The target is a TfoX C-terminal domain-containing protein from a Bacteroidales bacterium, and the binder is a 66-residue minibinder. No binding was measured for any sequence here: the structures and the outcomes alike are computed predictions.

Target sequence: MEDDLTEVLNIGKETARKLNEVGIDSFETLVHLGTEQVFKKLKSKDPNTCINLLYSVEGAIEGIKWNQISKERKLELTEFFRNNS
Starting binder, the first parent sequence: PSPEARRLIRIIRVLVRRLARRQPRKRREFEQALEYYEERLARESGPGLEEIFREFISEILELMNQ

The two are predicted to dock like this:
């Protein structure tokens, strides 16, 4: 349901479309899976999935702009990206 | 609370806000769950955080489907 991803911070129409393509159509599914699992699904579909998308998903789940993610969490995500790229 | 607890509290606040907007007749139940789990997350600083968060997710998903 594309409408449930509407107005989610950091998620524009193109990102919402990509999420829908991997079966993610609600905010509760996004939260249930969590950032790392969501990214893995996106990366599996599009090998060019970049680290900025990883940060955007995290910010969306936390309800903050992607550039406000804590330093500690960004380091975790950066390490995750390197291990899953 | 620990940095991870603060992160998880932020997440459950966003989820409850969106769910209460979509299912207003369940707002009280969602907000009661939020208050309970916020307090539990705030008191925890270690491996128990993941368990508390998963309990919240299970409860909220069940409430959504009532």
């Amino acid at each position: 349901m594309e409408d449930d991803l509407t107005e989610v911070l950091n998620i524009g129409k193109e990102t919402a479309r990509k999420l829908n393509e991997v079966g993610i159509d609600s905010f509760e599914t996004l939260v249930h899976l969590g950032t790392e699992q969501v990214f893995k699904k996106l990366k599996s579909k599009d090998p060019n999935t970049c680290i900025n998308l990883l940060y955007s998903v995290e910010g969306a789940i936390e309800g903050i702009k992607w550039n406000q993610i804590s330093k500690e969490r960004k380091l975790e995500l950066t390490e995750f990206f390197r291990n899953n790229s | 609370p620990s940095p991870e607890a603060r992160r998880l509290i932020r997440i459950i606040r966003v989820l409850v806000r969106r769910l209460a907007r979509r299912q207003p007749r369940k707002r009280r139940e969602f907000e009661q769950a939020l208050e309970y789990y916020e307090e539990r997350l705030a008191r925890e600083s270690g491996p128990g955080l993941e368990e508390i968060f998963r309990e919240f997710i299970s409860e909220i998903l069940e409430l959504m489907n009532q």

## Mutant 1: I11R, R18W, L61Y

Two replacements fell in the binder's helix 1 and one in helix 3. In the parent sequence, I11 lay against target residues V31, I61 and E62. R18 hydrogen-bonded to the backbone of D4 and touched F27, while L61 rested on H32.

When you put I11R, R18W and L61Y into the binder, predicted affinity for the target falls. R11 kept only I61. W18 gained a hydrogen bond to D3 and touched E7, V8 and F27, and Y61 reached E28 and hydrogen-bonded to H32. Nearby, R7 exchanged its salt bridges with E58 and E62 for one with E76. A likely cost was the charged R11 in a largely hydrophobic contact, though the three effects cannot be separated. The parent sequence stayed unchanged.

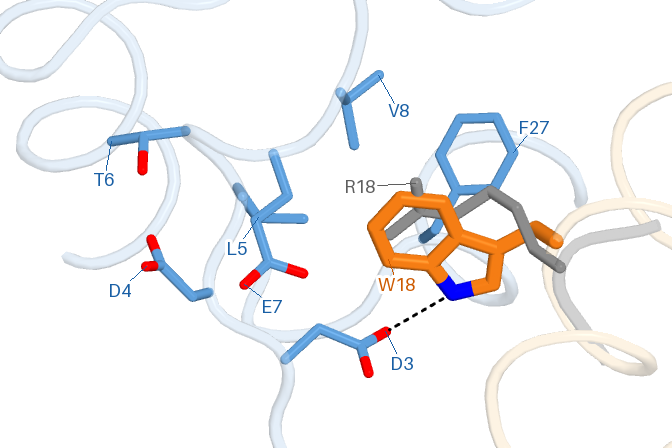
R18W in the binder, with the old side chain in gray, the new one in orange and target residues including D3, E7, V8 and F27 in blue. In every panel, a dashed line is a polar contact in that particular model; the text counts only contacts that most of the models share.

## Mutant 2: I11M, V14Y, L15M

All three replacements were in helix 1, at neighboring contact positions. I11 touched target V31, I61 and E62; V14 touched F27; L15 lay against F27, E28 and V31.

The complex formed by the target and the binder bearing I11M, V14Y and L15M is predicted to be much looser than with the parent sequence, which was therefore kept. The model gave no dependable placement for the binder, so no new contacts can be described. Changing the size and shape of three adjoining side chains at once may have spoiled their fit, but the prediction does not show which mattered most.

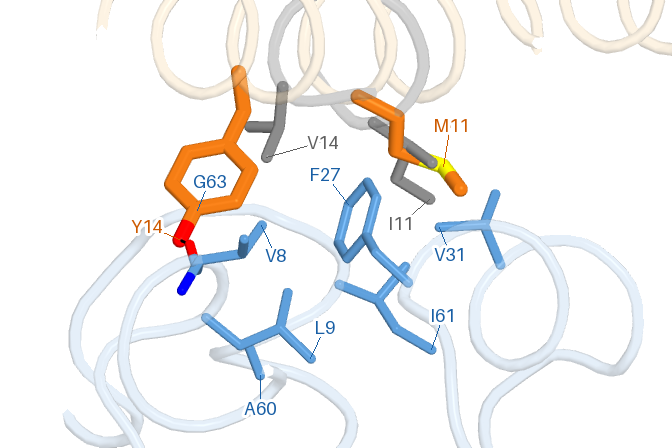
V14Y and I11M in the binder, near target residues F27, V31, A60 and I61.

## Mutant 3: F53Y, M64I

Both positions are in helix 3. F53 only grazed target V31, whereas M64 rested on E28 near the end of the binder.

F53Y with M64I — predicted call: worse. Y53 lost the slight contact with V31, while I64 still rested on E28. Elsewhere, R18 and R22 gained salt bridges with E28 and D3, but R54 lost its hydrogen bond to the backbone of H32 and I57 no longer touched H32. The weakened grip on H32 may explain the result better than either replaced side chain does. Neither replacement was carried forward.

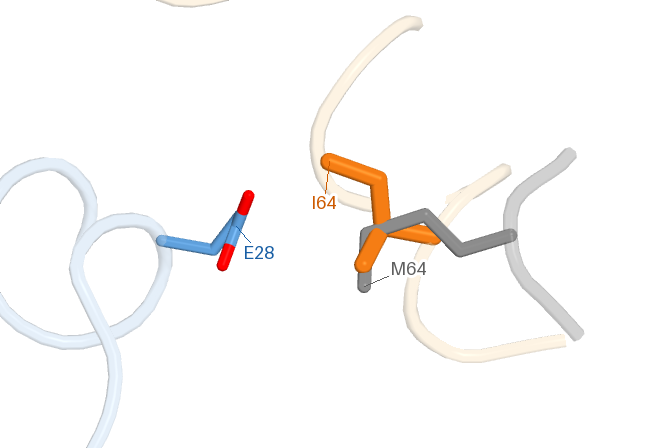
M64I in the binder, beside target residue E28.

## Mutant 4: I11V, L61Y

I11, in helix 1, touched target V31, I61 and E62. L61, in helix 3, touched H32.

When I11V and L61Y are introduced, the complex with the target is predicted to be weaker. Yet V11 kept all three of the old contacts, and Y61 stayed on H32 and added a hydrogen bond to it. Valine is slightly smaller than isoleucine and may fill the space less well, but the listed contacts do not really account for the loss. The parent sequence remained as it was.

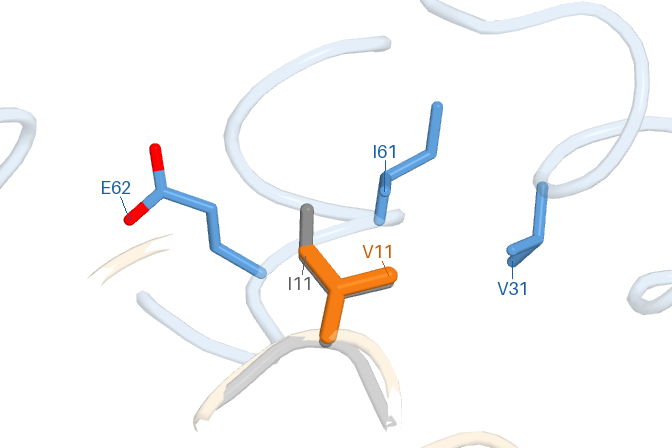
I11V in the binder, facing target residues V31, I61 and E62.

## Mutant 5: R7M, I11T, L15F

These replacements ran along helix 1. R7 formed salt bridges with target E58 and E62, despite having the like-charged R73 close by. I11 touched V31, I61 and E62, and L15 touched F27, E28 and V31.

When you put R7M, I11T and L15F into the binder, predicted affinity for the target falls sharply. No trustworthy arrangement of the complex emerged, so the fate of each contact is unknown. One plausible factor is R7M, since methionine has no charge with which to pair with E58 and E62. The other two replacements may have contributed as well. The parent sequence was retained.

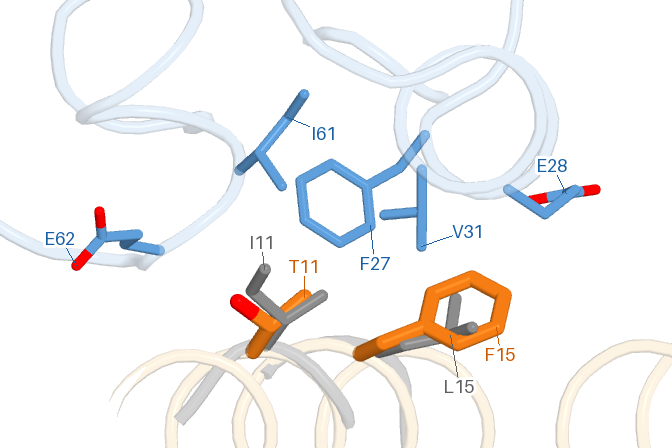
L15F and I11T laid onto the parent pose, near target residues F27, E28, V31, I61 and E62.

## Mutant 6: R22I, F53Y, I57V

R22, near the end of helix 1, made a salt bridge with target D4. In helix 3, F53 brushed V31 and I57 lay against H32.

The complex formed by the target and the binder bearing R22I, F53Y and I57V is predicted to be much looser than with the parent sequence. I22 and V57 were left with only marginal contact to D4 and H32, and Y53 touched V31 as lightly as F53 had. The lost charge pairing at D4 is a reasonable suspect, because isoleucine is neutral, but the shorter V57 may also have cost something. None of the three was kept.

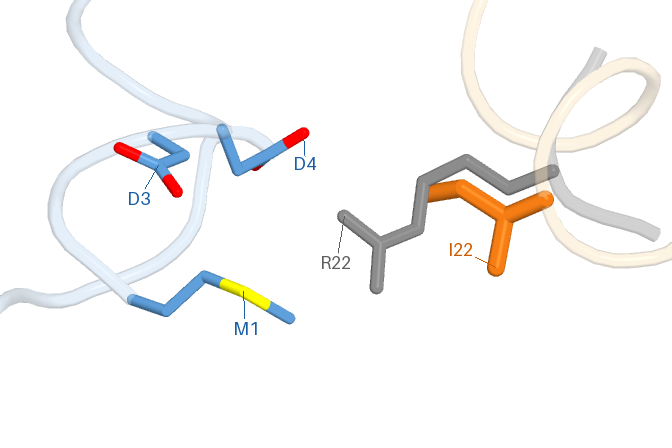
R22I in the binder, near target residues M1, D3 and D4.

## Mutant 7: R10H, V14W

Both residues sit in helix 1. R10 formed a salt bridge with target E62, and V14 touched F27.

R10H with V14W — predicted call: far worse. The predicted complex was too uncertain to supply new contacts. Tryptophan is far bulkier than valine and may not fit where V14 had been, although the change from arginine to histidine beside E62 could also have hurt. The parent sequence still stood.

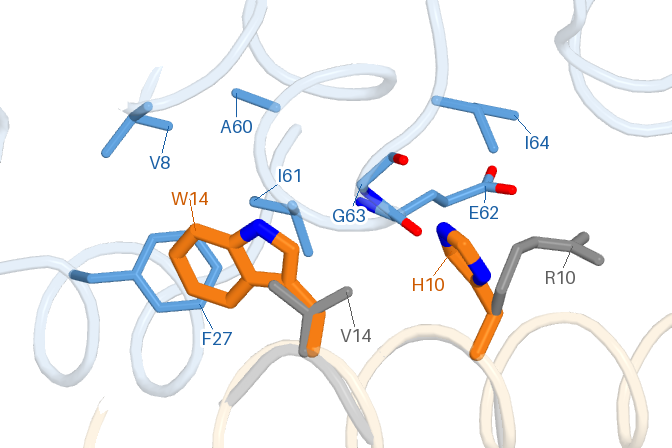
V14W and R10H laid onto the parent pose, near target residues F27, A60, I61 and E62.

## Mutant 8: I11L, L19Y, F53Q

In helix 1, I11 touched target V31, I61 and E62, while L19 only skimmed E28. In helix 3, F53 had a similarly slight contact with V31.

When I11L, L19Y and F53Q are introduced, the complex with the target is predicted to be much weaker. Leucine is as hydrophobic as isoleucine, so polarity at position 11 cannot be the explanation, though its different shape might matter. With no reliable binding arrangement to inspect, the cause stays open. The parent sequence was not altered.

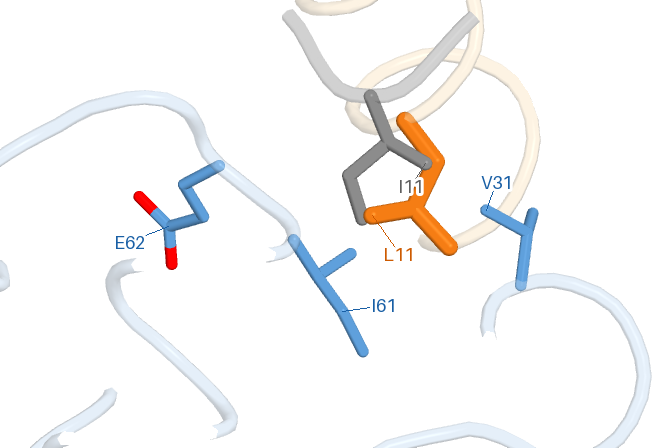
I11L in the binder, near target residues V31, I61 and E62.

## Mutant 9: I11R, F53Y, M64A

I11 in helix 1 contacted target V31, I61 and E62. In helix 3, F53 grazed V31 and M64 rested on E28.

When you put I11R, F53Y and M64A into the binder, predicted affinity for the target falls by a wide margin. The model could not settle on how this binder would sit. Arginine places a charge where a hydrophobic side chain had met V31 and I61, which may be unfavorable. M64A also removed most of a contacting side chain, so the loss cannot be pinned on one replacement. The parent sequence was kept.

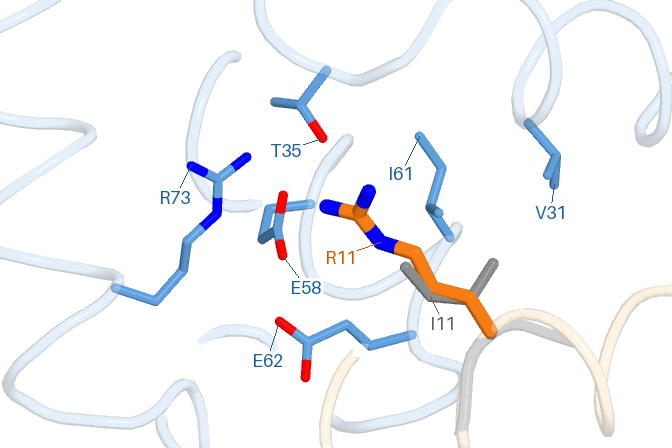
I11R laid onto the parent pose, near target residues V31, I61, E62 and R73.

## Mutant 10: R7Q, R22N

These two arginines lie toward opposite ends of helix 1. R7 formed salt bridges with target E58 and E62, and R22 formed one with D4.

The complex formed by the target and the binder bearing R7Q and R22N is predicted to be far looser than with the parent sequence. No firm placement was obtained. Glutamine and asparagine are polar but uncharged, so neither can replace an arginine's salt bridge to an acid; that loss probably contributed. Both arginines therefore stayed in the parent sequence.

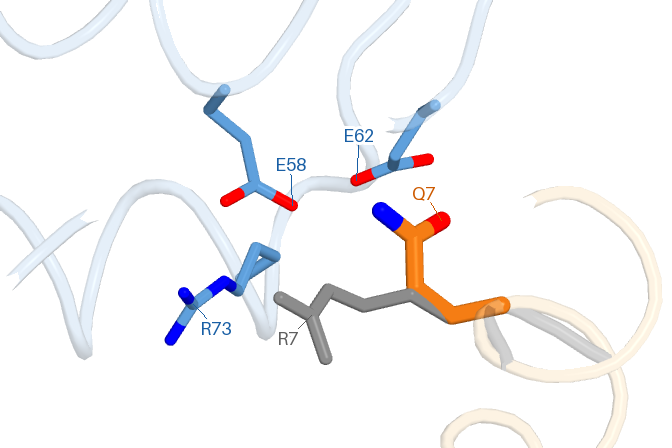
R7Q laid onto the parent pose, near target residues E58, E62 and R73.

## Mutant 11: V14N, Q23M, L61R

V14, in helix 1, touched target F27. Q23, in the loop after that helix, had no lasting contact with the target, and L61, in helix 3, lay against H32.

V14N with Q23M and L61R — predicted call: better. N14 kept F27 and hydrogen-bonded to the backbone of A60 and I61. M23 touched M1, while R61 hydrogen-bonded to H32 and formed a salt bridge with E28. R22 also gained a salt bridge with D3 and a hydrogen bond to the backbone of E2. The added polar and charged contacts offer a likely reason, without showing how much each replacement gave. All three entered the new parent sequence.

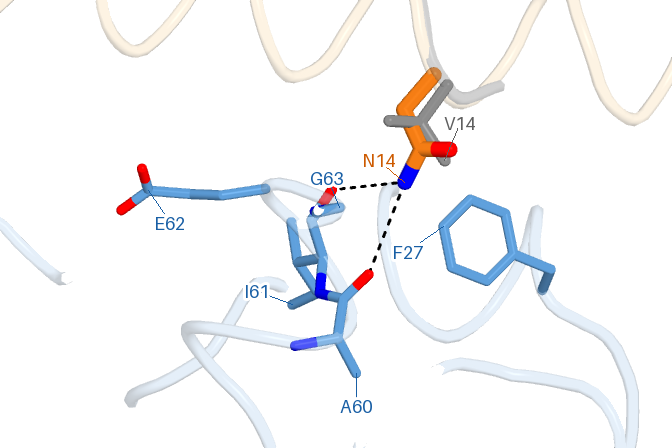
V14N in the binder, near target residues F27, A60, I61, E62 and G63.

## Mutant 12: R21T, R61T

R21, in helix 1, only brushed target E7. R61, in helix 3, contacted E28 and H32, with a salt bridge to E28 and a hydrogen bond to H32.

When R21T and R61T are introduced, the complex with the target is predicted to be weaker. Neither threonine held a lasting contact, and R22 lost its hydrogen bond to the backbone of E2. R61 had the more substantial contacts to lose, and threonine is both shorter and uncharged, so R61T is the likelier source of the drop. The parent sequence kept both arginines.

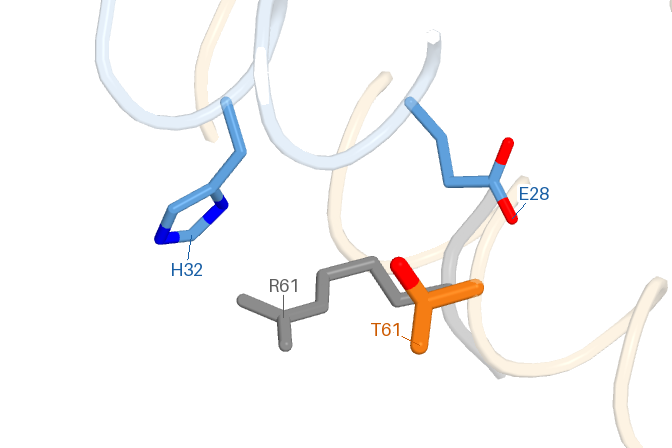
R61T in the binder, near target residues E28 and H32.

## Mutant 13: R7I, L15Y, R22Y

All three positions are in helix 1. R7 paired with target E58 and E62; L15 touched F27, E28 and V31; R22 touched M1, formed a salt bridge with D3 and hydrogen-bonded to the backbone of E2.

When you put R7I, L15Y and R22Y into the binder, predicted affinity for the target falls steeply. I7 touched only R73, and Y22 only M1. Y15 kept its three partners, but N14 lost F27 and R61 lost its packing against E28. The loss of arginine's charge opposite the target's acids is a likely factor. The parent sequence was left intact.

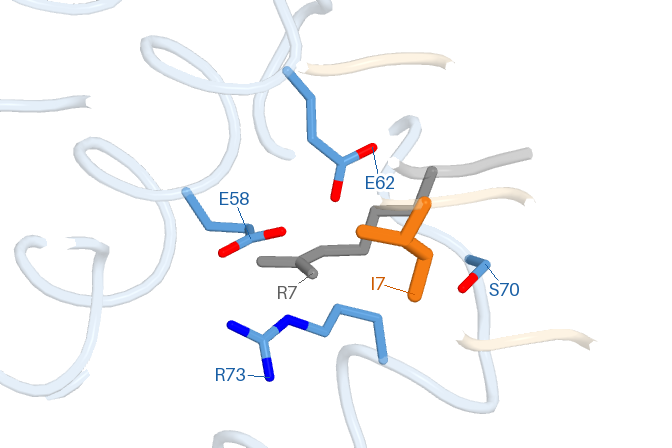
R7I in the binder, near target residues E58, E62, S70 and R73.

## Mutant 14: N14V, E39G, S58A

N14, in helix 1, touched target F27 and hydrogen-bonded to the backbone of A60 and I61. E39 in helix 2 and S58 in helix 3 had no lasting contact with the target.

The complex formed by the target and the binder bearing N14V, E39G and S58A is predicted to be much looser than with the parent sequence. Its arrangement could not be modelled with any assurance. A valine side chain cannot form the hydrogen bonds N14 had made, which may be part of the reason, but effects of E39G or S58A within the binder cannot be excluded. N14 was retained.

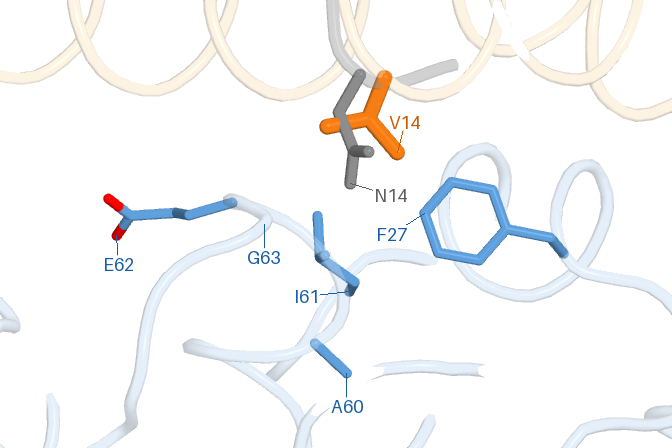
N14V laid onto the parent pose, near target residues F27, A60, I61, E62 and G63.

## Mutant 15: R18H, I57L

R18, in helix 1, now lay against target V8 and F27. I57, in helix 3, rested on H32.

R18H with I57L — predicted call: better. H18 kept F27, left V8 and hydrogen-bonded to D4, while L57 stayed on H32. R22 gained a salt bridge with D4 and contact with E7, although I11 no longer touched V31. The stronger polar and charged contacts around D4 may outweigh that loss; the contribution of I57L is unclear. Both replacements joined the parent sequence.

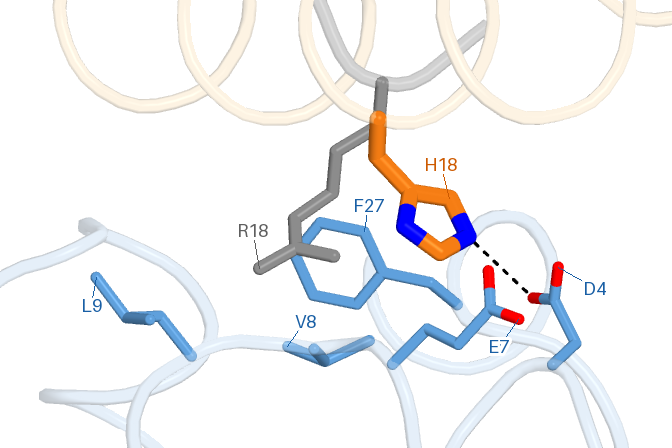
R18H in the binder, near target residues D4, E7, V8 and F27.

## Mutant 16: L15V, M64E

L15, in helix 1, touched target F27, E28 and V31. M64, in helix 3, lay against E28.

When L15V and M64E are introduced, the complex with the target is predicted to be weaker. V15 kept only V31, and E64 set a negative charge near that of E28. R22 also lost its contact with E7. Reduced hydrophobic contact and repulsion between like charges could both have contributed. Neither replacement was adopted.

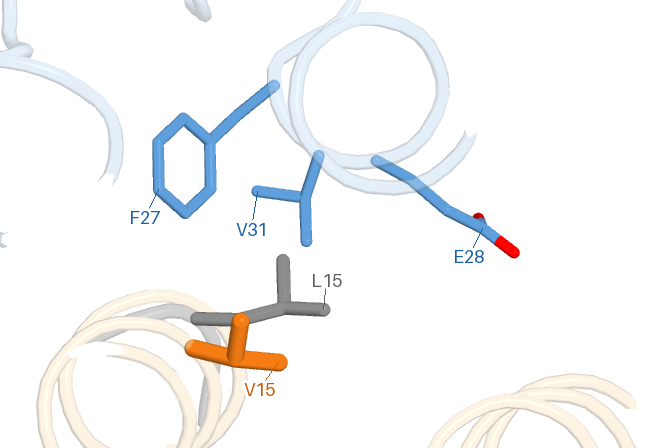
L15V in the binder, near target residues F27, E28 and V31.

## Mutant 17: R10H, R61K, M64D

R10, in helix 1, made a salt bridge with target E62. In helix 3, R61 contacted H32 and formed a salt bridge with E28, which M64 also touched.

When you put R10H, R61K and M64D into the binder, predicted affinity for the target falls. H10 and K61 barely reached E62 and E28, and D64 stayed against E28 despite their like charges. H18 exchanged its hydrogen bond with D4 for one with D3. Weaker charge pairing is the likeliest common thread, though the shares of the three replacements are unknown. The parent sequence remained that of mutant 15.

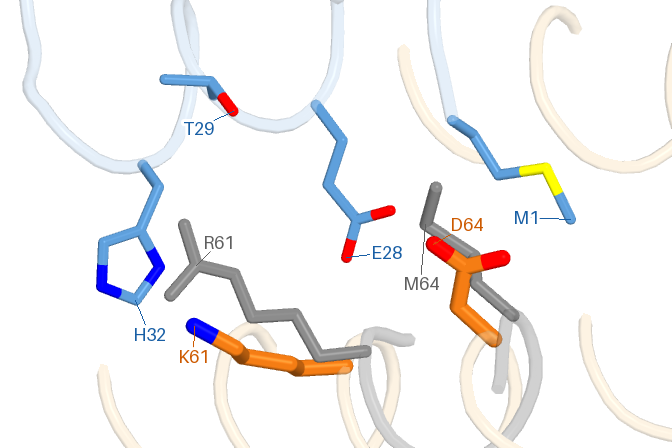
R61K and M64D in the binder, near target residues M1, E28, T29 and H32.

## The final binder

The best design was mutant 15, carrying V14N, R18H, Q23M, I57L and L61R. Its predicted affinity is far better than that of the starting binder.

Final binder sequence: PSPEARRLIRIIRNLVRHLARRMPRKRREFEQALEYYEERLARESGPGLEEIFREFLSEIRELMNQ

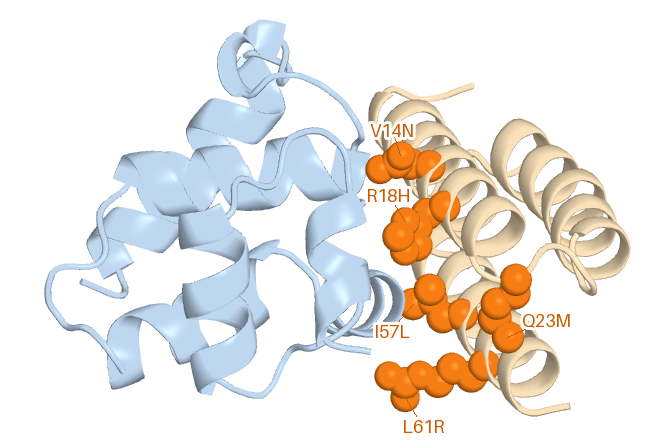
The whole final complex, with the target in pale blue, the binder in pale orange and the side chains that differ from the start as orange spheres.

## What this target wants from a binder

The predictions favor a helix 1 that sets positive charge against the target's acids. Arginine is preferred at 7 and 10, facing E58 and E62, and at 22, facing D4 and E7. Every mutant that replaced one of them fared worse, always alongside other changes.

Between those charges, the predictions favor isoleucine at 11 and leucine at 15, against I61, F27, E28 and V31. Even other hydrophobic residues there appeared only in losing mutants. Position 14 seems to suit asparagine, which can touch F27 and hydrogen-bond to the backbone of A60 and I61; tyrosine, tryptophan and valine were not favored. Histidine at 18 appears to suit D4 and F27.

In helix 3, leucine at 57 is compatible with H32, and arginine at 61 seems well matched to E28 and H32. Methionine at 64 is the favored neighbor for E28, where acidic replacements are best avoided. Phenylalanine at 53 touches little, yet no mutant that replaced it improved the prediction. Because no replacement was tested alone, these preferences are patterns across mutants, not isolated effects.